# A nanobody against an NrdH-like glutaredoxin

The starting design is a nanobody that sits against the strands and neighboring helices of an NrdH-like glutaredoxin, mainly through CDR2, CDR3 and its framework. None of these binders has been made or assayed; structures and outcomes alike are computed.

Target: MLYEPLMTVYTKPADAVPVCQQCNATKRKLDQLQKDGKLAMYVSIDVTDPANAHVLEMLEARGVRQTPYVIVTQEKGGEGTTELDAWGGYIPDKLVEWAR

Starting nanobody: EVQLVESGGGLVQPGGSLRLSCAASDYTVSTNPNGWYRQAPGKGREFVAAIQWSGSTNYADSVKGRFTISRDNSKNTVYLQMNSLRAEDTAVYYCAAYVGGVPATRYWGQGTQVTVSS

Co-folded model of the target and the binder:
Amino acid sequence: MLYEPLMTVYTKPADAVPVCQQCNATKRKLDQLQKDGKLAMYVSIDVTDPANAHVLEMLEARGVRQTPYVIVTQEKGGEGTTELDAWGGYIPDKLVEWAR
Amino acid sequence: EVQLVESGGGLVQPGGSLRLSCAASDYTVSTNPNGWYRQAPGKGREFVAAIQWSGSTNYADSVKGRFTISRDNSKNTVYLQMNSLRAEDTAVYYCAAYVGGVPATRYWGQGTQVTVSS
């Protein structure tokens, strides 16, 4: 059984200093897609939260130093999770592609 | 290990209300996203509601205005208040938790049955 693809957004909060404009644009687009009924769920992870310090280390180990960073995964029931796509920065066409 | 235990399901008449609870252990609801999904017999699991760590909420169109997701950080519990229930809300309701990592890991509870019937 395959679940719908899930976008996980590694991001800074809206009040970050310096501001992460691409983070904010990404969240605005995702929220609009949800409001329009085109996206059910996305997960946002605040990389500046001390509780998420290990997430930032894992991103760095993957060679990722940029926010926003998005990973698209698909869960196969009982079989684990497959990564389908990943990108850095604000890419609205990819957000629209994976919204569903 | 993350454990999610749903409760509060049952049999209710159309127009009635139920409050579902999802008690979490080894997982902090105040710093991680949570969601509610449901699965009717013979159908796929569908999204119902979500709450982000920021407190922002989102709902499926079919439940907007009737269902409310919330959390109580002191009890480490997420809730789904379901009002104006209809027969089509009949399903097993699952709590989902999303734990940070690369990629994030989703955990499911065991589910709680909600049956809306005359």
């Amino acid at each position: 059984m395959l679940y719908e693809p899930l976008m996980t957004v590694y991001t800074k909060p809206a009040d970050a200093v310096p501001v992460c404009q691409q983070c904010n644009a990404t969240k605005r687009k995702l929220d609009q897609l949800q409001k329009d009924g085109k996206l059910a769920m996305y997960v946002s992870i605040d990389v500046t939260d001390p509780a998420n310090a290990h997430v930032l280390e894992m991103l760095e180990a993957r060679g990722v130093r940029q926010t926003p960073y998005v990973i698209v995964t698909q869960e196969k029931g009982g079989e684990g999770t497959t990564e389908l796509d990943a990108w850095g920065g604000y890419i609205p066409d990819k957000l629209v592609e994976w919204a569903r | 290990e993350v454990q999610l235990v749903e409760s509060g399901g049952g049999l209710v008449q159309p127009g009635g209300s139920l409050r579902l609870s999802c008690a979490a252990s080894d997982y902090t609801v105040s710093t991680n996203p949570n969601g509610w999904y449901r699965q009717a017999p013979g159908k796929g699991r569908e999204f119902v509601a979500a709450i982000q760590w920021s407190g922002s909420t989102n709902y499926a169109d079919s439940v907007k205005g009737r269902f409310t997701i919330s959390r109580d950080n002191s009890k480490n519990t997420v809730y789904l208040q379901m009002n104006s229930l209809r027969a089509e809300d009949t399903a097993v309701y699952y709590c989902a938790a999303y734990v940070g990592g690369v990629p994030a890991t989703r955990y499911w509870g065991q589910g709680t049955q909600v049956t809306v019937s005359s």

Numbering is sequential along each chain and follows no antibody scheme. In CDR2, Gln52 and Trp53 hydrogen-bond to the target's backbone around Ser44. In CDR3, Tyr98 and Val102 cover hydrophobic patches, while Arg106 forms a salt bridge with target Glu75. This design is the initial running best.

## The CDR1 and CDR3 loops

Relative to the running best, Pro33Leu with Gly101Ile makes a poorer predicted binder. Pro33 ordinarily rests on target Val43, and the Gly101 backbone bonds to target Tyr10. The variant has no reliable pose, and neither edit can be singled out.

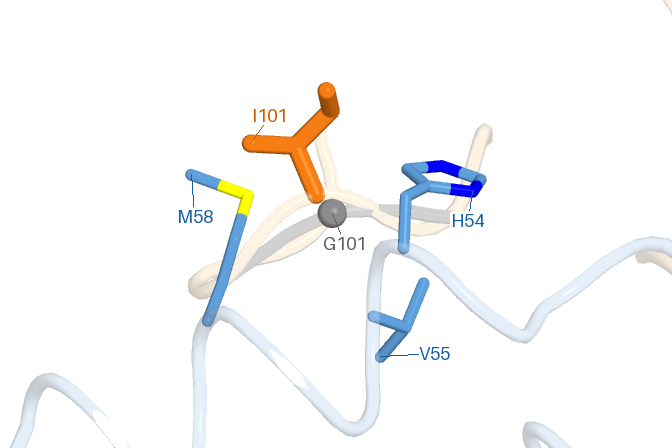
Gly101Ile, with the old residue gray, the new orange, and target His54, Val55 and Met58 blue. Each close-up shows one of several predicted models, with close polar atoms joined by dashes; the text counts only contacts that most of the models share.

With Gly100Ser and Arg106Phe in place, the target is predicted to be engaged less well. Gly100 only grazes target Ile45 and Val55, whereas Arg106 supplies a charge that phenylalanine lacks. Losing the salt bridge may matter, but the new pose is too uncertain to tell.

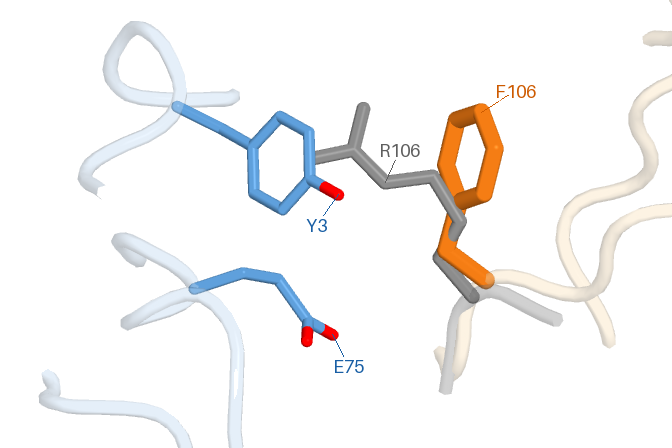
Arg106Phe beside target Tyr3 and Glu75.

## CDR2 and the target's backbone

Gln52Arg may render the binder less potent, by the prediction. Glutamine bonds to the backbone of target Tyr42 and Ser44; arginine bonds to target Gln34 instead. Binder Ala104 gains packing on target Thr8, which apparently does not repay the loss.

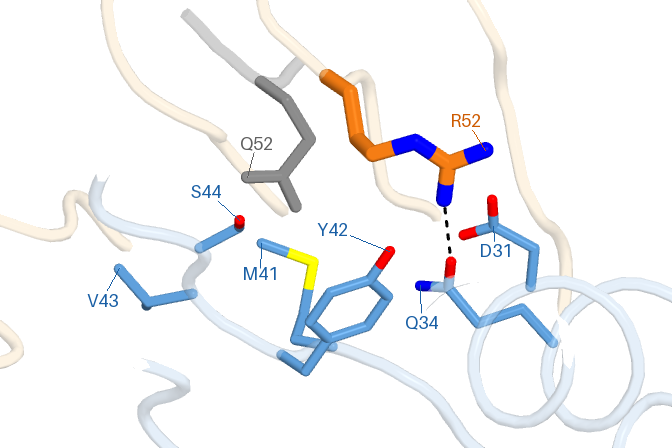
Gln52Arg near target Gln34, Tyr42 and Ser44.

For the variant carrying Gln52His and Asn58Leu, modelled association is disfavored. Histidine lies against target Tyr42 and keeps that backbone bond, but drops the one to Ser44. Leucine leaves target Gln34 and touches Ala40 without asparagine's hydrogen bond. Either polar loss could contribute.

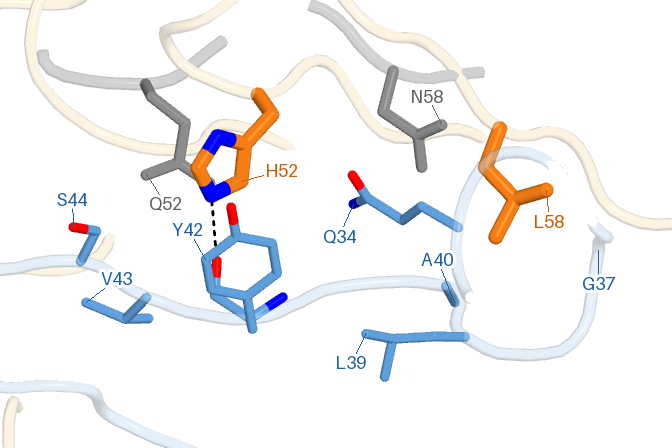
Gln52His and Asn58Leu with target Gln34, Ala40, Tyr42 and Ser44.

Gln52Arg with Val102Thr makes a far poorer predicted binder, with no dependable pose. The drop exceeds that of arginine alone, perhaps because threonine brings a hydroxyl to where valine nestles among target Tyr10, Met58 and Leu59.

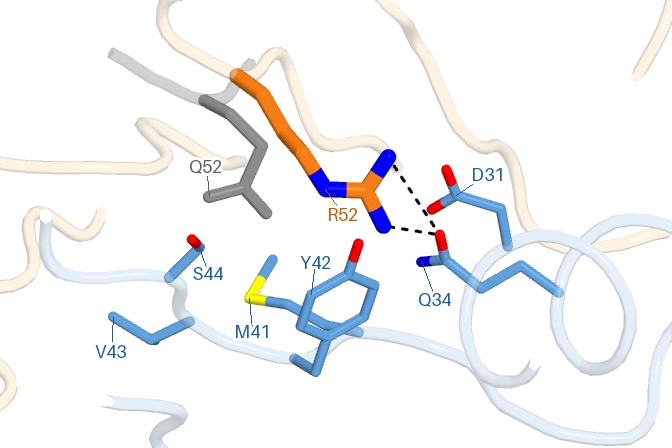
Gln52Arg with target Gln34 and Met41 through Ser44.

## The hydrophobic patch under CDR3 and its surroundings

With Val102Tyr in place, computed engagement is worse. Tyrosine keeps target Met58 and Leu59, reaches Ile71 and bonds to Arg62, but gives up Tyr10. A compact side chain seems to fit this patch better.

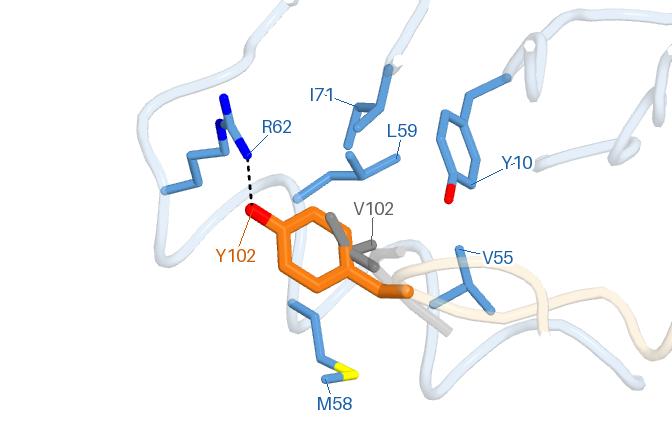
Val102Tyr among target Tyr10, Met58, Leu59, Arg62 and Ile71.

Pro103Thr is expected to render the binder less potent. The residue moves from target Thr73 to Thr81, and the pose shifts. Binder Arg106 gains a salt bridge to target Glu4, but Val102 loses target Tyr10 and Leu59, and Asn58 its backbone partner. Proline's rigidity probably helps position the loop.

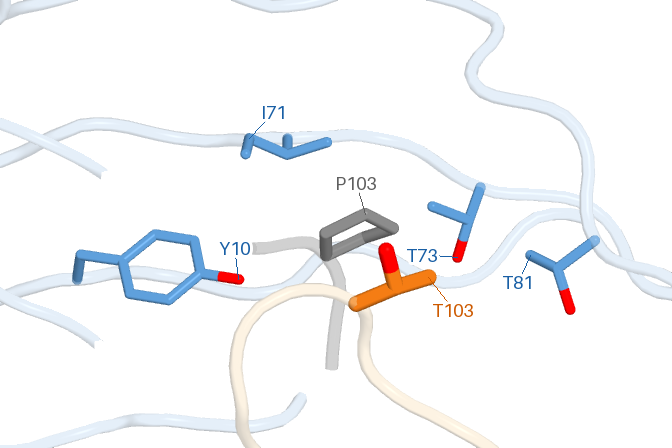
Pro103Thr near target Tyr10, Ile71, Thr73 and Thr81.

For Ala50Pro with Gly100Ala, predicted association is on par with the running best, and neither edit is kept. Position 50 lets go of target Met41, while Ala100 settles on target Ile45 and bonds through its backbone to His54. Loss and gain may cancel.

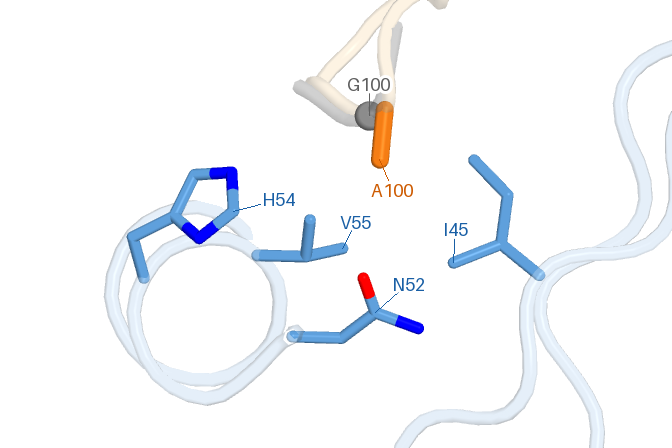
Gly100Ala near target Ile45, His54 and Val55.

Gln52Leu with Gly101Ser makes a much poorer binder in the prediction. Leucine's side chain cannot reproduce glutamine's hydrogen bonds, and serine might disturb the backbone facing target Tyr10. Without a trustworthy pose, both ideas are conjecture.

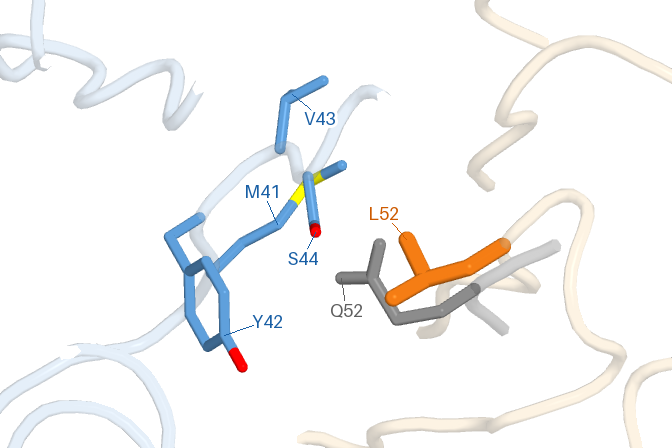
Gln52Leu beside target Met41 through Ser44.

With Gly101Tyr in place, modelled engagement is about as good as the running best's. The backbone bond to target Tyr10 survives, and the ring lies on target His54 and Met58. The extra packing brings no evident benefit, so glycine stays.

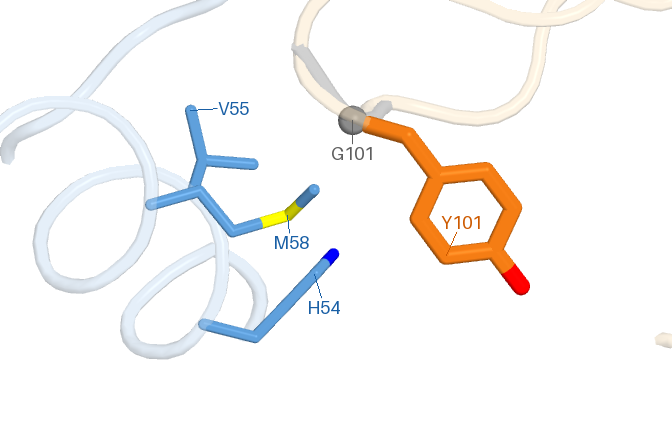
Gly101Tyr with target His54, Val55 and Met58.

## CDR1

Thr31Val is predicted to leave the binder about equally potent, and is not kept. Threonine only brushes target Asp49, and valine finds no lasting partner. Binder Pro33 and Ala50 lose their packing on target Val43 and Met41, which suggests those contacts are minor.

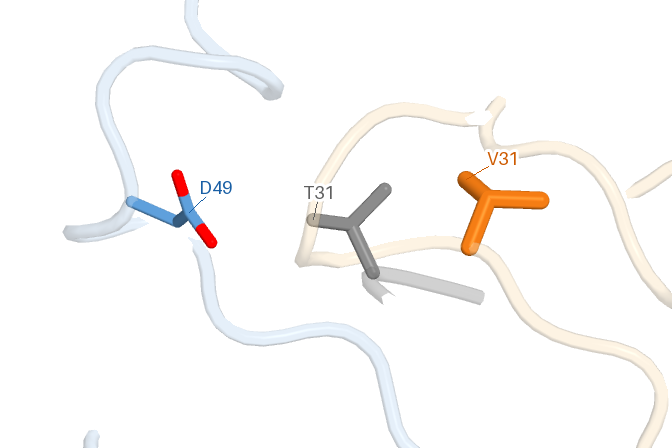
Thr31Val near target Asp49.

For the Pro33Lys variant, computed association is disfavored. Lysine trades target Val43 for Met41 and bonds to the Tyr42 backbone, while binder Gln52 loses its own bond there. The long side chain may simply displace a better-placed partner.

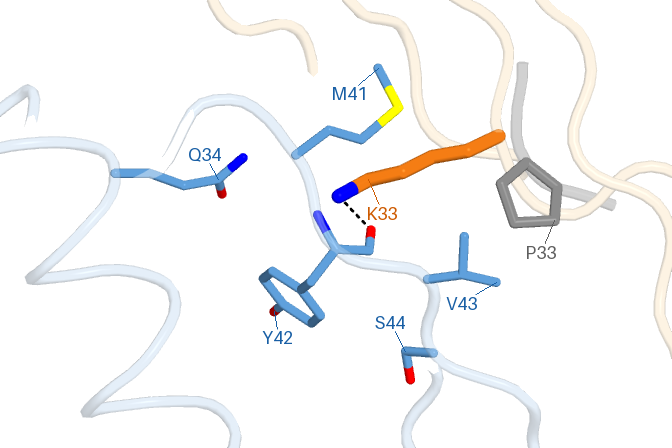
Pro33Lys beside target Met41, Tyr42 and Val43.

## Along CDR3

Gly101Met makes a roughly equivalent predicted binder, and is not carried forward. Like tyrosine, methionine preserves the backbone bond to target Tyr10 and adds contact with Met58. There seems to be room here, but little reward for filling it.

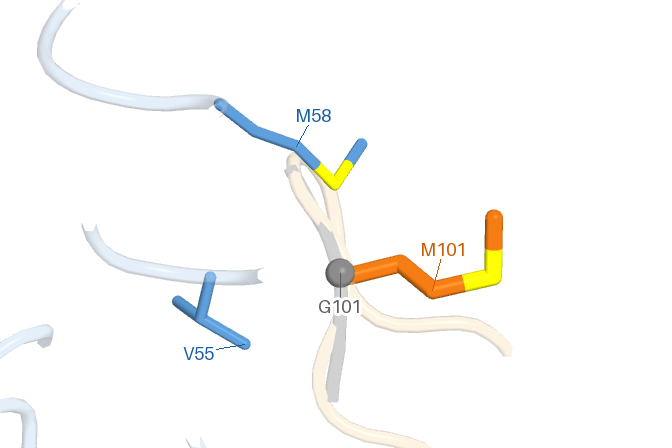
Gly101Met near target Val55 and Met58.

With Ala104Gly and Arg106Pro in place, predicted engagement is worse. The backbone bond from position 104 to target Tyr10 goes, as does the salt bridge to Glu75. Binder Thr105 gains a bond to target Thr81, but Val102 leaves target Tyr10 and Leu59. Both edits alter backbone freedom and may reshape the loop.

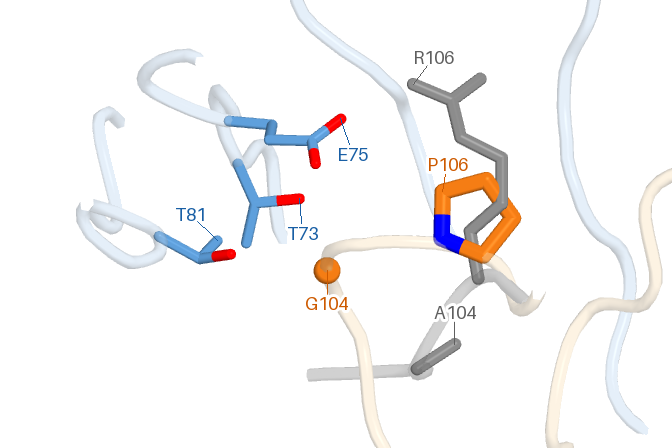
Ala104Gly and Arg106Pro near target Thr73, Glu75 and Thr81, with the old binder laid onto the new pose.

Arg106Asn is expected to render the binder less potent. The salt bridge to target Glu75 becomes a neutral hydrogen bond. Binder Trp108 also gains a bond to that glutamate without making up the difference, so arginine's charge or reach likely matters.

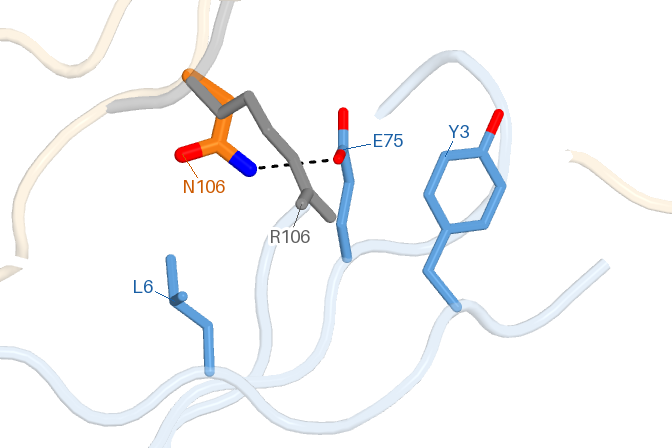
Arg106Asn with target Tyr3, Leu6 and Glu75.

## CDR2, CDR3 and the target's helices

For the variant carrying Trp53Glu and Asn58Phe, predicted association is favored, and it becomes the running best. Glu53 gives up tryptophan's bonds to target Ser44 and its packing on Asp46. Phe58 loses the bond to target Ala40 but lies across Gln34 and Lys35, whose methylene groups suit an aromatic ring. Elsewhere, binder Tyr37 bonds to target Glu4, binder Gln52 bonds to target Gln34, and binder Pro103 meets target Ile71. The credit cannot be divided between the edits.

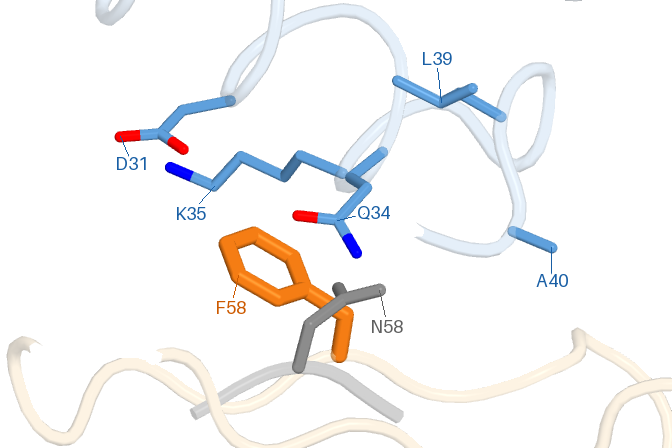
Asn58Phe beside target Gln34, Lys35 and Ala40.

Relative to this new running best, Gly101Ala makes a poorer predicted binder. Alanine keeps the backbone bond to target Tyr10 and adds packing on Met58, so local contacts do not explain it. Distant losses may outweigh the scattered gains: binder Tyr37, Gln52 and Phe58 part from target Glu4, Gln34 and Lys35, respectively.

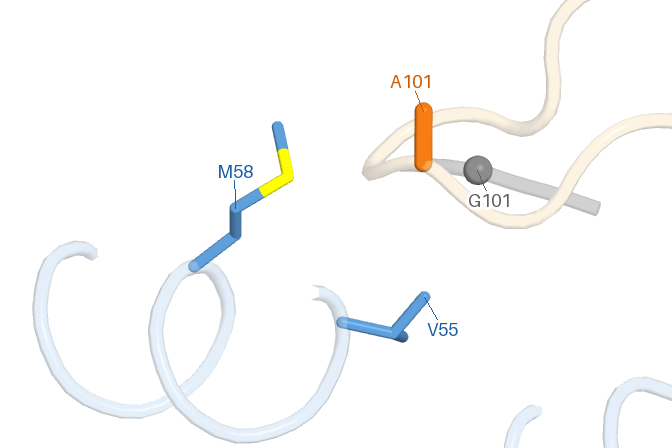
Gly101Ala near target Val55 and Met58.

With Gln52Arg added to the running best, the target is predicted to be engaged better, and the edit is kept. Arginine retains glutamine's bonds to target Gln34 and the Tyr42 backbone, and also lies against Tyr42. In the starting design it reaches Gln34 only at the expense of the backbone bonds. The altered CDR2 neighbors presumably let it bridge both sites.

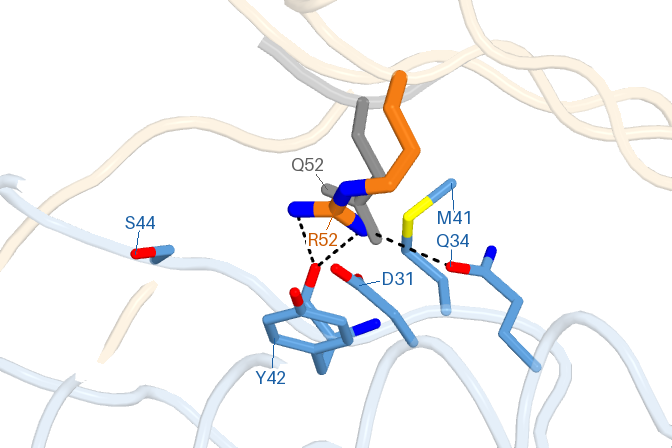
Gln52Arg among target Asp31, Gln34, Tyr42 and Ser44.

## The whole interface

The best design overall carries Gln52Arg, Trp53Glu and Asn58Phe. It is predicted to bind far better than the start, although confidence in its modelled interface is moderate.

Final nanobody: EVQLVESGGGLVQPGGSLRLSCAASDYTVSTNPNGWYRQAPGKGREFVAAIRESGSTFYADSVKGRFTISRDNSKNTVYLQMNSLRAEDTAVYYCAAYVGGVPATRYWGQGTQVTVSS

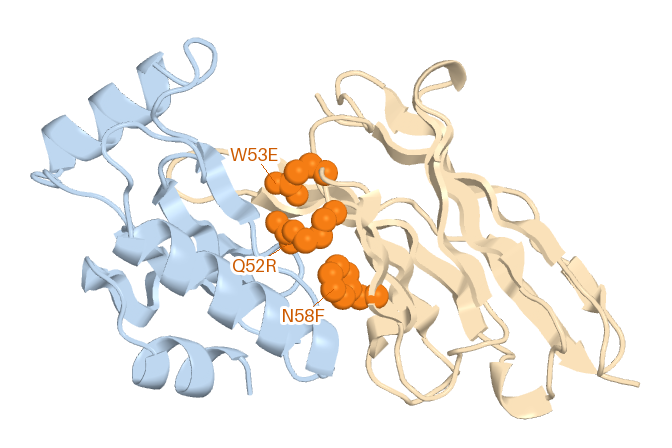
The final complex, with the target pale blue, the binder pale orange and the changed side chains as orange spheres.

In CDR2, the predictions favor a long hydrogen-bond donor at 52, spanning target Gln34 and the Tyr42 backbone. Arginine helps there only alongside Glu53 and the aromatic Phe58 on the target helix.

In CDR3, they favor a compact hydrophobe at 102 against target Tyr10, Met58 and Leu59, proline at 103, and a positive side chain at 106 for target Glu4 and Glu75. Binder Tyr98, never edited, covers target Leu6, Met41 and Val43, while framework Arg45 and Trp108 rest on target Tyr3.

The predictions argue against enlarging Val102 or making it polar, removing the charge at 106, putting lysine at 33, or disturbing the CDR3 backbone. Glycine suffices at 101, where added side chains can make contacts without improving predicted binding.